# Substitutions in a minibinder against CtsR

The target, the transcriptional regulator CtsR from Bacillota: MPRITNIIERFIKEMLEETENGIIEIGRNELAEQFGCAPSQINYVLTTRFTPYKGYYIESRRGGGGYIKIMKVGIEEDQDIGNLIINVIGDSITKNKAYHLIEGLREENIISKREEMLMKAAIEDTALASVTTRRNDLRADILKNMLLILIR

The starting design, a minibinder of 80 residues: SEEESLDVYYNGARLLYLRLLAKFRRAGKTDEEARARFAEHMKTMVREDLDADRIARLRRKYNDDPIDREVFDVFEENLQ

Structure prediction before any mutation:
């Protein structure tokens, strides 16, 4: 049986390699039409091959199967990787996005399991409970500072 | 079905090749270099996902496009 998941995965990985920041936005239904497959097959590839465990972060920009944002957070070269991660975090990050990014760093062996646990705890809503405005901005700043130490 | 999976596999490979051609042309590289990169992607997958019969079925179905012929040539080259 031809494994269409393999060819879809390779195509998406090539798209990610073309960008300098490791970020693409794609129309899920549009891509399915190009491949001639059901959108559920694209979703299957995304959920099984582009997981945070494998160094990827996926964000839906619209409900109901609209555009999606795929970010490669895996690290292969130290200096370029640091800059990529800082750009992915940006000025603001949600708890869930930060969690997925941290998990990706663990999967790539950039951080230890202990470091992963501490970083998740540090950016958790309970740790930031005293901040009611711009909490996501603070989360981004904390995460970037930790990463500047860990991946310099 | 197997027929649908084969068509999607082929169409995805074709899309990948076309994308590589466009990327390499923008970078001032040759079509031969793009074909080599495409072959690199196919090298590990083709032996597991295709065989001579499947490629022959694709050639009969998609028979006149020069891009398709190159895709199928790369498939056959990587069955070895």
């Amino acid at each position: 049986m031809p494994r269409i998941t393999n060819i879809i995965e390779r195509f998406i990985k090539e798209m990610l390699e073309e960008t300098e920041n490791g970020i693409i936005e794609i129309g899920r239904n549009e891509l399915a039409e190009q491949f001639g497959c059901a959108p559920s097959q694209i979703n299957y590839v995304l959920t099984t091959r582009f997981t945070p465990y494998k160094g990827y972060y996926i964000e839906s920009r619209r409900g109901g199967g609209g555009y999606i944002k795929i970010m490669k957070v895996g690290i292969e070269e130290d200096q370029d990787i640091g800059n990529l991660i800082i750009n992915v975090i940006g000025d603001s990050i949600t708890k869930n996005k930060a969690y997925h990014l941290i998990e990706g760093l663990r999967e790539e062996n950039i951080i230890s399991k202990r470091e992963e646990m501490l970083m998740k705890a540090a950016i958790e809503d309970t740790a930031l409970a005293s901040v009611t405005t711009r909490r996501n901005d603070l989360r981004a700043d904390i995460l970037k500072n930790m990463l500047l130490i860990l991946i310099r | 079905s197997e027929e649908e999976s084969l068509d999607v596999y082929y169409n995805g490979a074709r899309l990948l090749y076309l994308r590589l051609l466009a990327k390499f042309r923008r970078a001032g590289k040759t079509d031969e270099e793009a074909r080599a990169r495409f072959a690199e992607h196919m090298k590990t997958m083709v032996r597991e996902d295709l065989d001579a019969d499947r490629i022959a079925r694709l050639r009969r179905k998609y028979n006149d496009d020069p891009i398709d012929r190159e895709v199928f040539d790369v498939f056959e080259e990587n069955l070895q």

The site on CtsR combines the N-terminal Met1 and Pro2, a hydrophobic patch including Ile4, Ile7, Phe11 and Phe35, and a charged stretch bearing Arg10, Glu14, Glu17 and Glu18. The binder lays helix 1 across the patch, with further contacts from helices 2 and 3.

All structures and binding outcomes here come from computational prediction, not from measurement. Each round makes a substitution in the working design, the best one so far, and is judged against it.

## Round 1: glutamate 2 to phenylalanine

Binder Glu2, in helix 1, rests against target Met1. What does phenylalanine do here?

It underperforms in silico. Phe2 meets target Gln41 instead, and binder Leu6 and Tyr9 lose target Pro2, suggesting that the ring repositions this end of the helix.

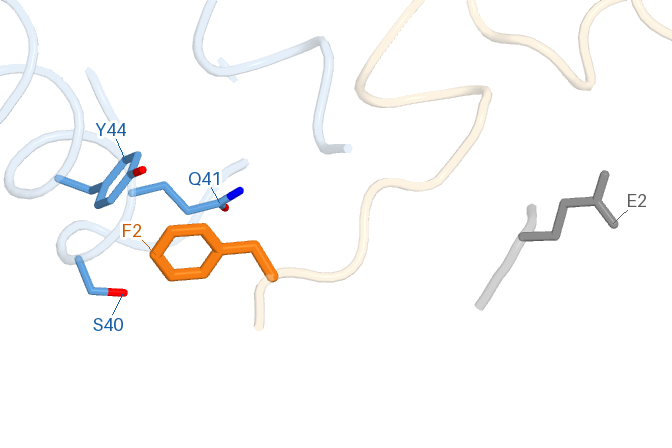
Glutamate 2 (gray) to phenylalanine (orange), with target Ser40, Gln41 and Tyr44 in blue. Each close-up shows one of several predicted models, with close polar atoms joined by dashes; some don't hold up in repeat predictions, and the text doesn't count them.

## Round 2: arginine 54 to methionine

From helix 3, binder Arg54 lies against target Met1 and Pro2. How does methionine compare?

The substitution is predicted to be deleterious. Met54 finds no lasting partner, and helix 1 loses contacts with target Pro2. Arginine's reach may help hold the target's N-terminus.

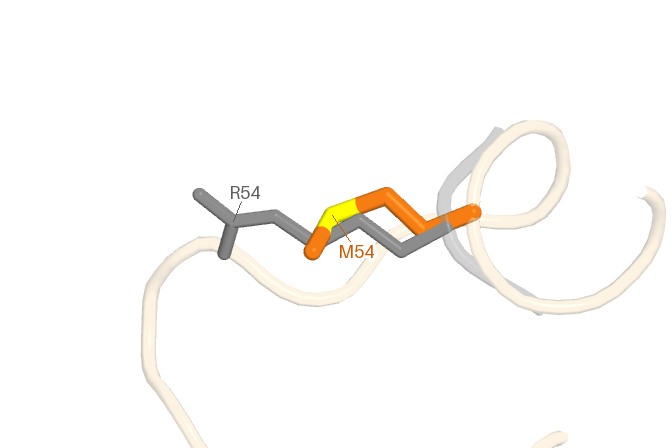
Arginine 54 to methionine, with no target residue near enough to draw.

## Round 3: asparagine 11 to arginine

Binder Asn11, in helix 1, hydrogen-bonds to the backbone of target Gln34 and Phe35 and sits against the latter. What happens with arginine?

The variant underperforms by a wide margin in silico. Arg11 only grazes target Gln34, Phe35 and Gly36, probably being too long to reproduce those hydrogen bonds.

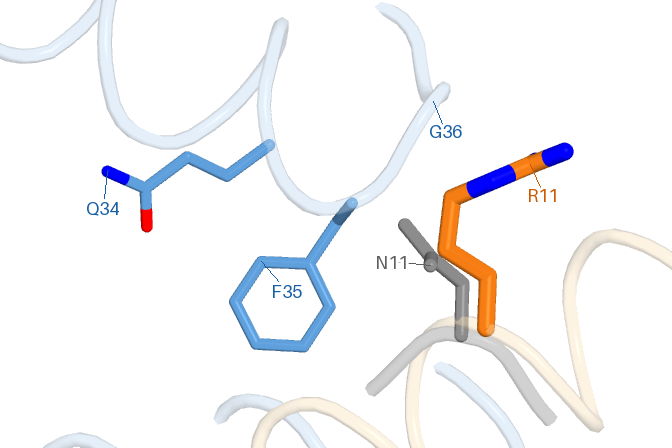
Asparagine 11 to arginine, beside target Gln34, Phe35 and Gly36.

## Round 4: tyrosine 9 to alanine

Binder Tyr9, in helix 1, contacts target Pro2, Arg3, Ile4 and Ile7. What follows when it becomes alanine?

The predicted effect is strongly deleterious. Ala9 touches only target Met1; a methyl group presumably cannot fill the space the ring occupies.

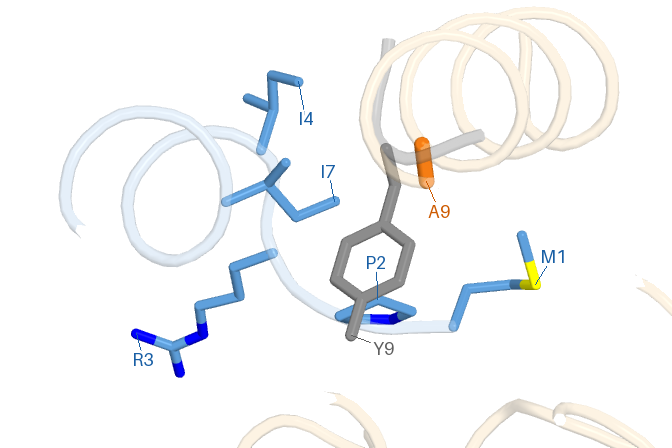
Tyrosine 9 to alanine, with target Met1 through Ile4 and Ile7.

## Round 5: lysine 23 to arginine

Binder Lys23, in helix 1, forms a salt bridge with target Glu14 and leans on Glu18. How does arginine fare?

It is predicted to be neutral, so lysine stays. Arg23 makes the same contacts, as might be expected of another long, positive side chain.

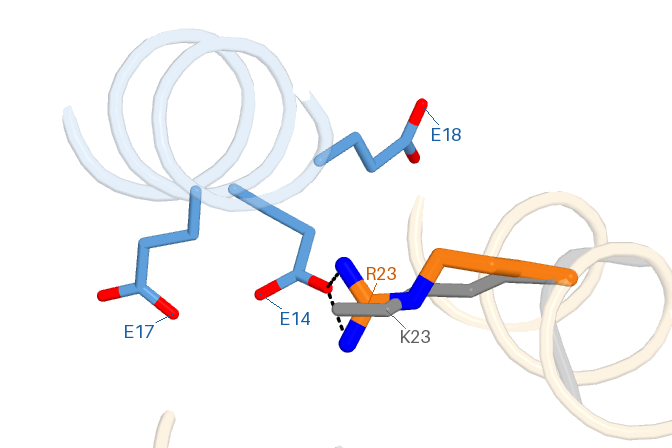
Lysine 23 to arginine, near target Glu14, Glu17 and Glu18.

## Round 6: histidine 41 to tyrosine

In helix 2, binder His41 touches target Arg10 and hydrogen-bonds to Glu14. What does tyrosine change?

This variant greatly underperforms in silico. It cannot be placed reliably on the target, so contacts offer no explanation, though a larger neutral ring may suit the charged surroundings poorly.

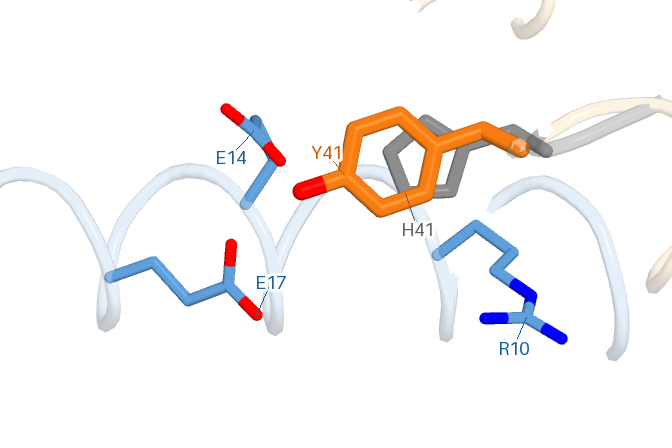
Histidine 41 to tyrosine, overlaid on the earlier pose with target Arg10, Glu14 and Glu17.

## Round 7: methionine 45 to tyrosine

Binder Met45, also in helix 2, nestles against target Asn6, Ile7 and Arg10. What is the effect of tyrosine?

It is predicted to be highly deleterious. The binding arrangement becomes uncertain; perhaps a rigid ring cannot fit where flexible methionine does.

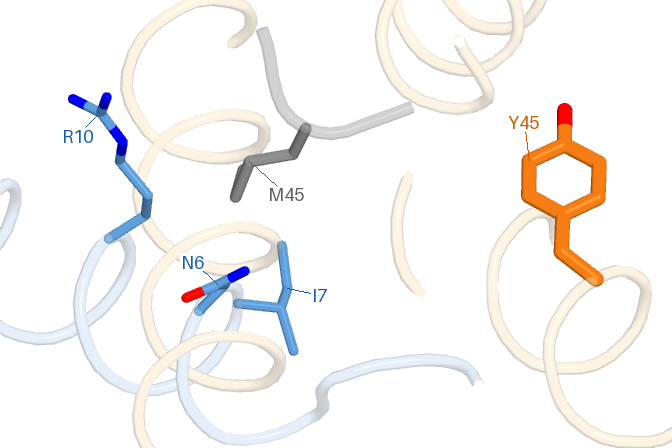
Methionine 45 to tyrosine, overlaid on the earlier pose with target Asn6, Ile7 and Arg10.

## Round 8: lysine 23 to histidine

Binder Lys23 still pairs with target Glu14 and touches Glu18. What if histidine takes its place?

The design underperforms sharply in silico, with no dependable pose. Histidine is shorter than lysine or arginine and mostly uncharged, so it probably cannot sustain their salt bridge.

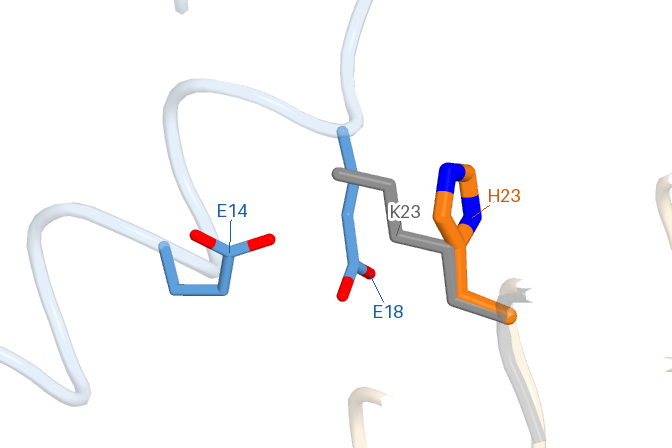
Lysine 23 to histidine, overlaid on the earlier pose with target Glu14 and Glu18.

## Round 9: arginine 54 to valine

How does valine serve in place of binder Arg54, which contacts target Met1 and Pro2?

The prediction is strongly deleterious, and the modelled complex is too uncertain to interpret. Together with the methionine result, this suggests that the position needs length, charge or both.

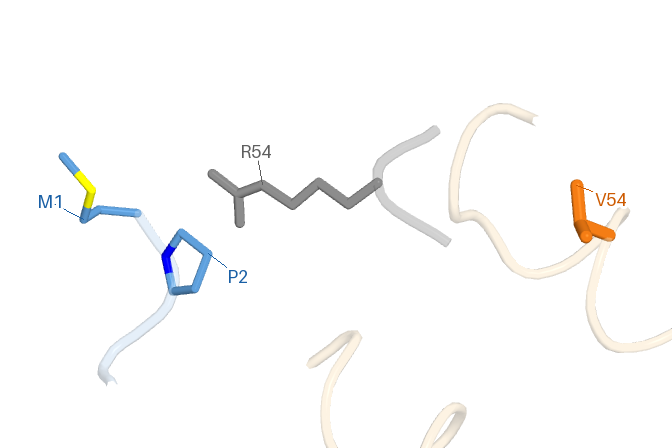
Arginine 54 to valine, overlaid on the earlier pose with target Met1 and Pro2.

## Round 10: asparagine 11 to isoleucine

Binder Asn11 hydrogen-bonds to the target backbone at Gln34 and Phe35. What comes of isoleucine here?

It underperforms heavily in silico. No trustworthy pose emerges, but isoleucine's side chain cannot form hydrogen bonds. As with arginine, their loss is the likely cost.

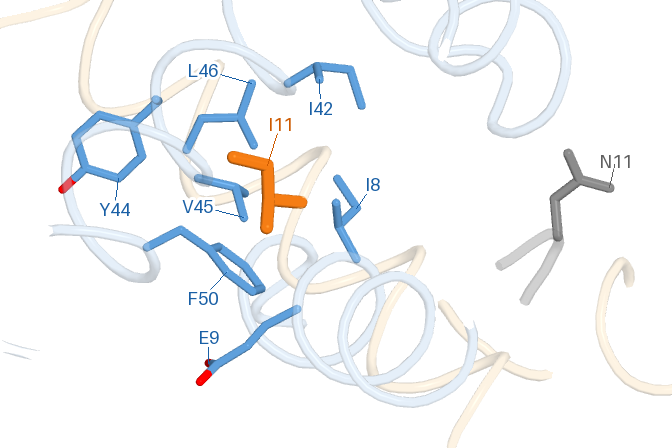
Asparagine 11 to isoleucine, overlaid on the earlier pose with target residues including Ile8, Ile42 and Val45.

## Round 11: arginine 37 to isoleucine

Binder Arg37, in helix 2, forms salt bridges with target Glu14 and Glu17. How does the design respond to isoleucine?

It outperforms the starting sequence in silico and becomes the working design. Ile37 has no persistent target contact, and binder His41 loses its hydrogen bond to target Glu14, while binder Asp49 gains target Pro2. These contacts do not readily explain the improvement.

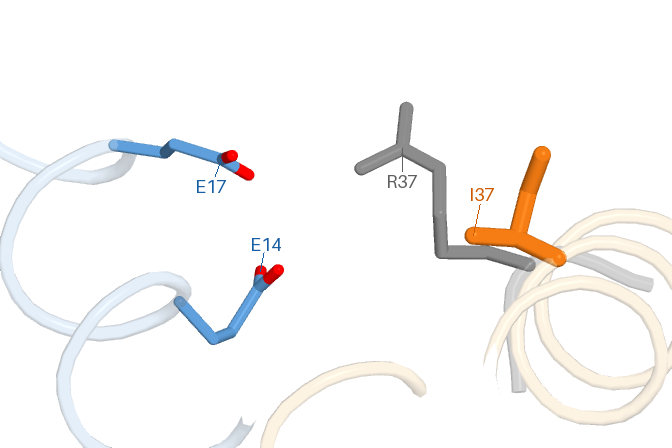
Arginine 37 to isoleucine, with target Glu14 and Glu17.

## Round 12: serine 1 to proline

Binder Ser1, just ahead of helix 1, only brushes target Met1. What does proline do?

The substitution is predicted to be neutral and is not kept. Pro1 holds no stable contact, and although helix 1 trades some partners, the terminal residue seems to matter little.

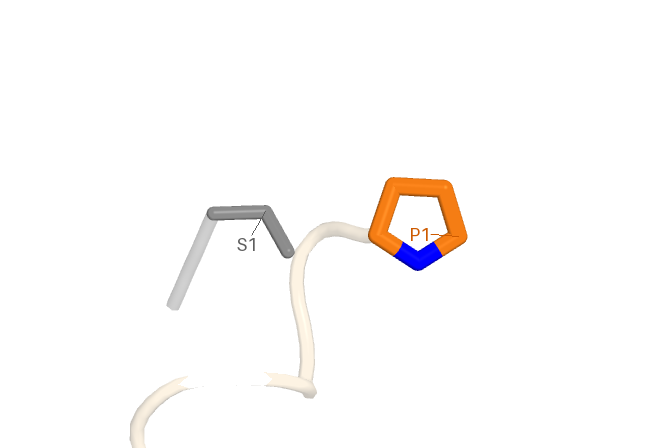
Serine 1 to proline, with no target residue within drawing range.

## Round 13: glutamate 2 to aspartate

Binder Glu2 now just skims target Met1 and Pro2. How does the shorter aspartate compare?

The two perform about equally in silico, and glutamate stays. Asp2 keeps the charge and the same faint contacts, which probably explains the tie.

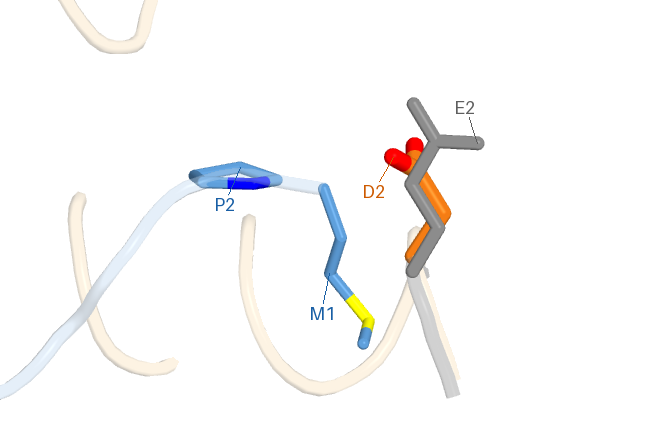
Glutamate 2 to aspartate, beside target Met1 and Pro2.

## Round 14: alanine 13 to leucine

Binder Ala13, in helix 1, scarcely reaches target Ile7. What happens when it grows to leucine?

The change is predicted to be deleterious. Leu13 does settle against target Ile7, but binder Val8 loses target Phe35 and Cys37 amid other rearrangements. The added bulk may disturb how the helix sits.

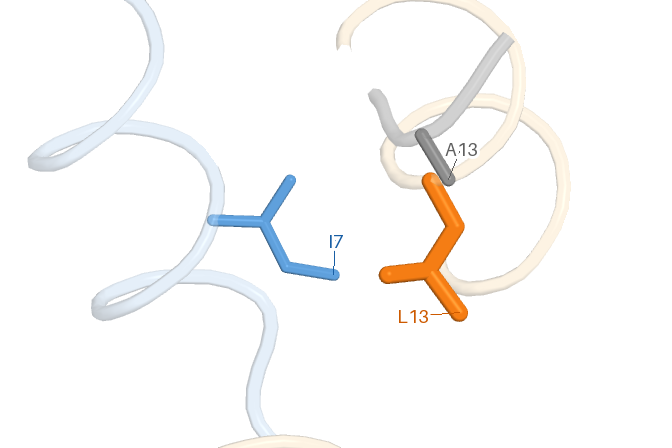
Alanine 13 to leucine, next to target Ile7.

## Round 15: histidine 41 to arginine

With Ile37 in the binder, its His41 contacts only target Arg10. What results from arginine at 41?

It is predicted to be beneficial and joins the working design. The pose shifts, and Arg41 lies against target Glu18, forming a salt bridge. Binder Ser5 gains a hydrogen bond to the backbone of target Pro2, while binder Val8 leaves target Phe35 and Cys37. A flexible cation plausibly suits this acidic stretch better than tyrosine, although tyrosine is tested only alongside binder Arg37.

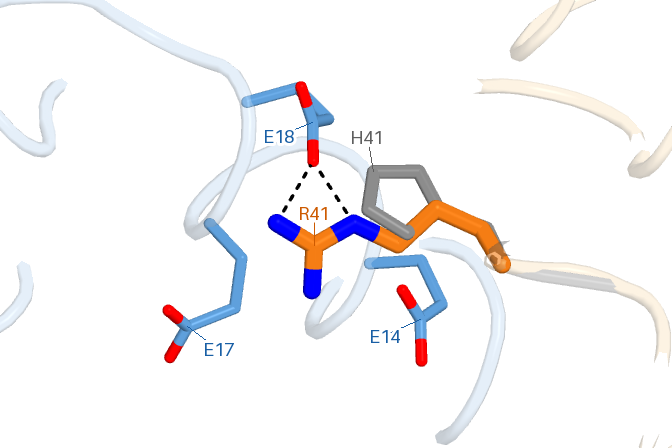
Histidine 41 to arginine, with the old binder overlaid on the new pose near target Glu14, Glu17 and Glu18.

## Round 16: serine 5 to alanine

Binder Ser5, in helix 1, touches target Met1 as well as bonding to the backbone of Pro2. How does alanine fare?

The predicted effect is neutral, and serine remains. Ala5 keeps the contact with target Met1 without the hydrogen bond, which implies that this bond contributes little.

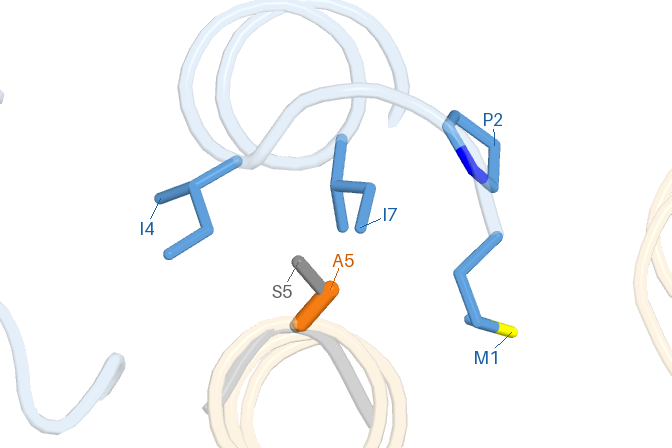
Serine 5 to alanine, with target Met1, Pro2, Ile4 and Ile7.

## What CtsR wants from a binder

The best design carries arginine 37 to isoleucine and histidine 41 to arginine, and far outperforms the start in silico, with a confidently predicted interface: SEEESLDVYYNGARLLYLRLLAKFRRAGKTDEEARAIFAERMKTMVREDLDADRIARLRRKYNDDPIDREVFDVFEENLQ

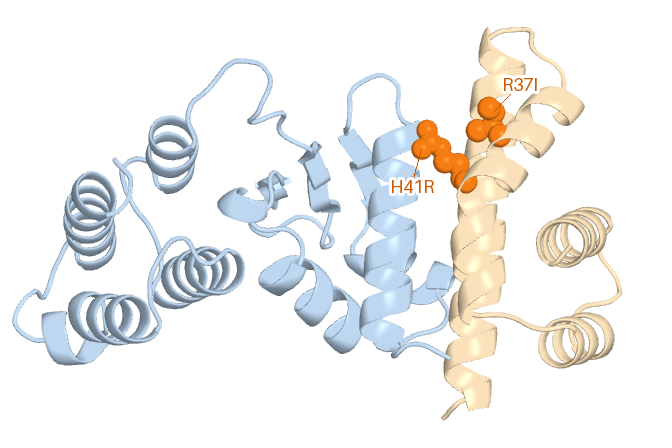
The final complex, with the target pale blue, the binder pale orange and binder Ile37 and Arg41 as orange spheres.

The predictions favor a hydrophobic face on helix 1, where binder Val8, Tyr9, Ala13, Leu15 and Leu16 cover target Ile4, Ile7, Phe11 and Met15. On the binder, they favor a large ring at 9, a small side chain at 13 and flexible methionine at 45 in helix 2. Binder Asn11 supplies a short amide for the backbone of target Phe35, and binder Arg54 reaches target Met1.

Facing target Glu18, they favor long, positive side chains at binder positions 23 and 41. Not every salt bridge appears to help, since position 37 does better with isoleucine. Binder positions 1, 2 and 5 tolerate the modest changes tried.

The predictions argue against bulk at binder positions 2 and 13, tyrosine at 41 or 45, histidine at 23, trimming Tyr9, giving up the hydrogen bonding of Asn11, and shorter hydrophobic residues at 54.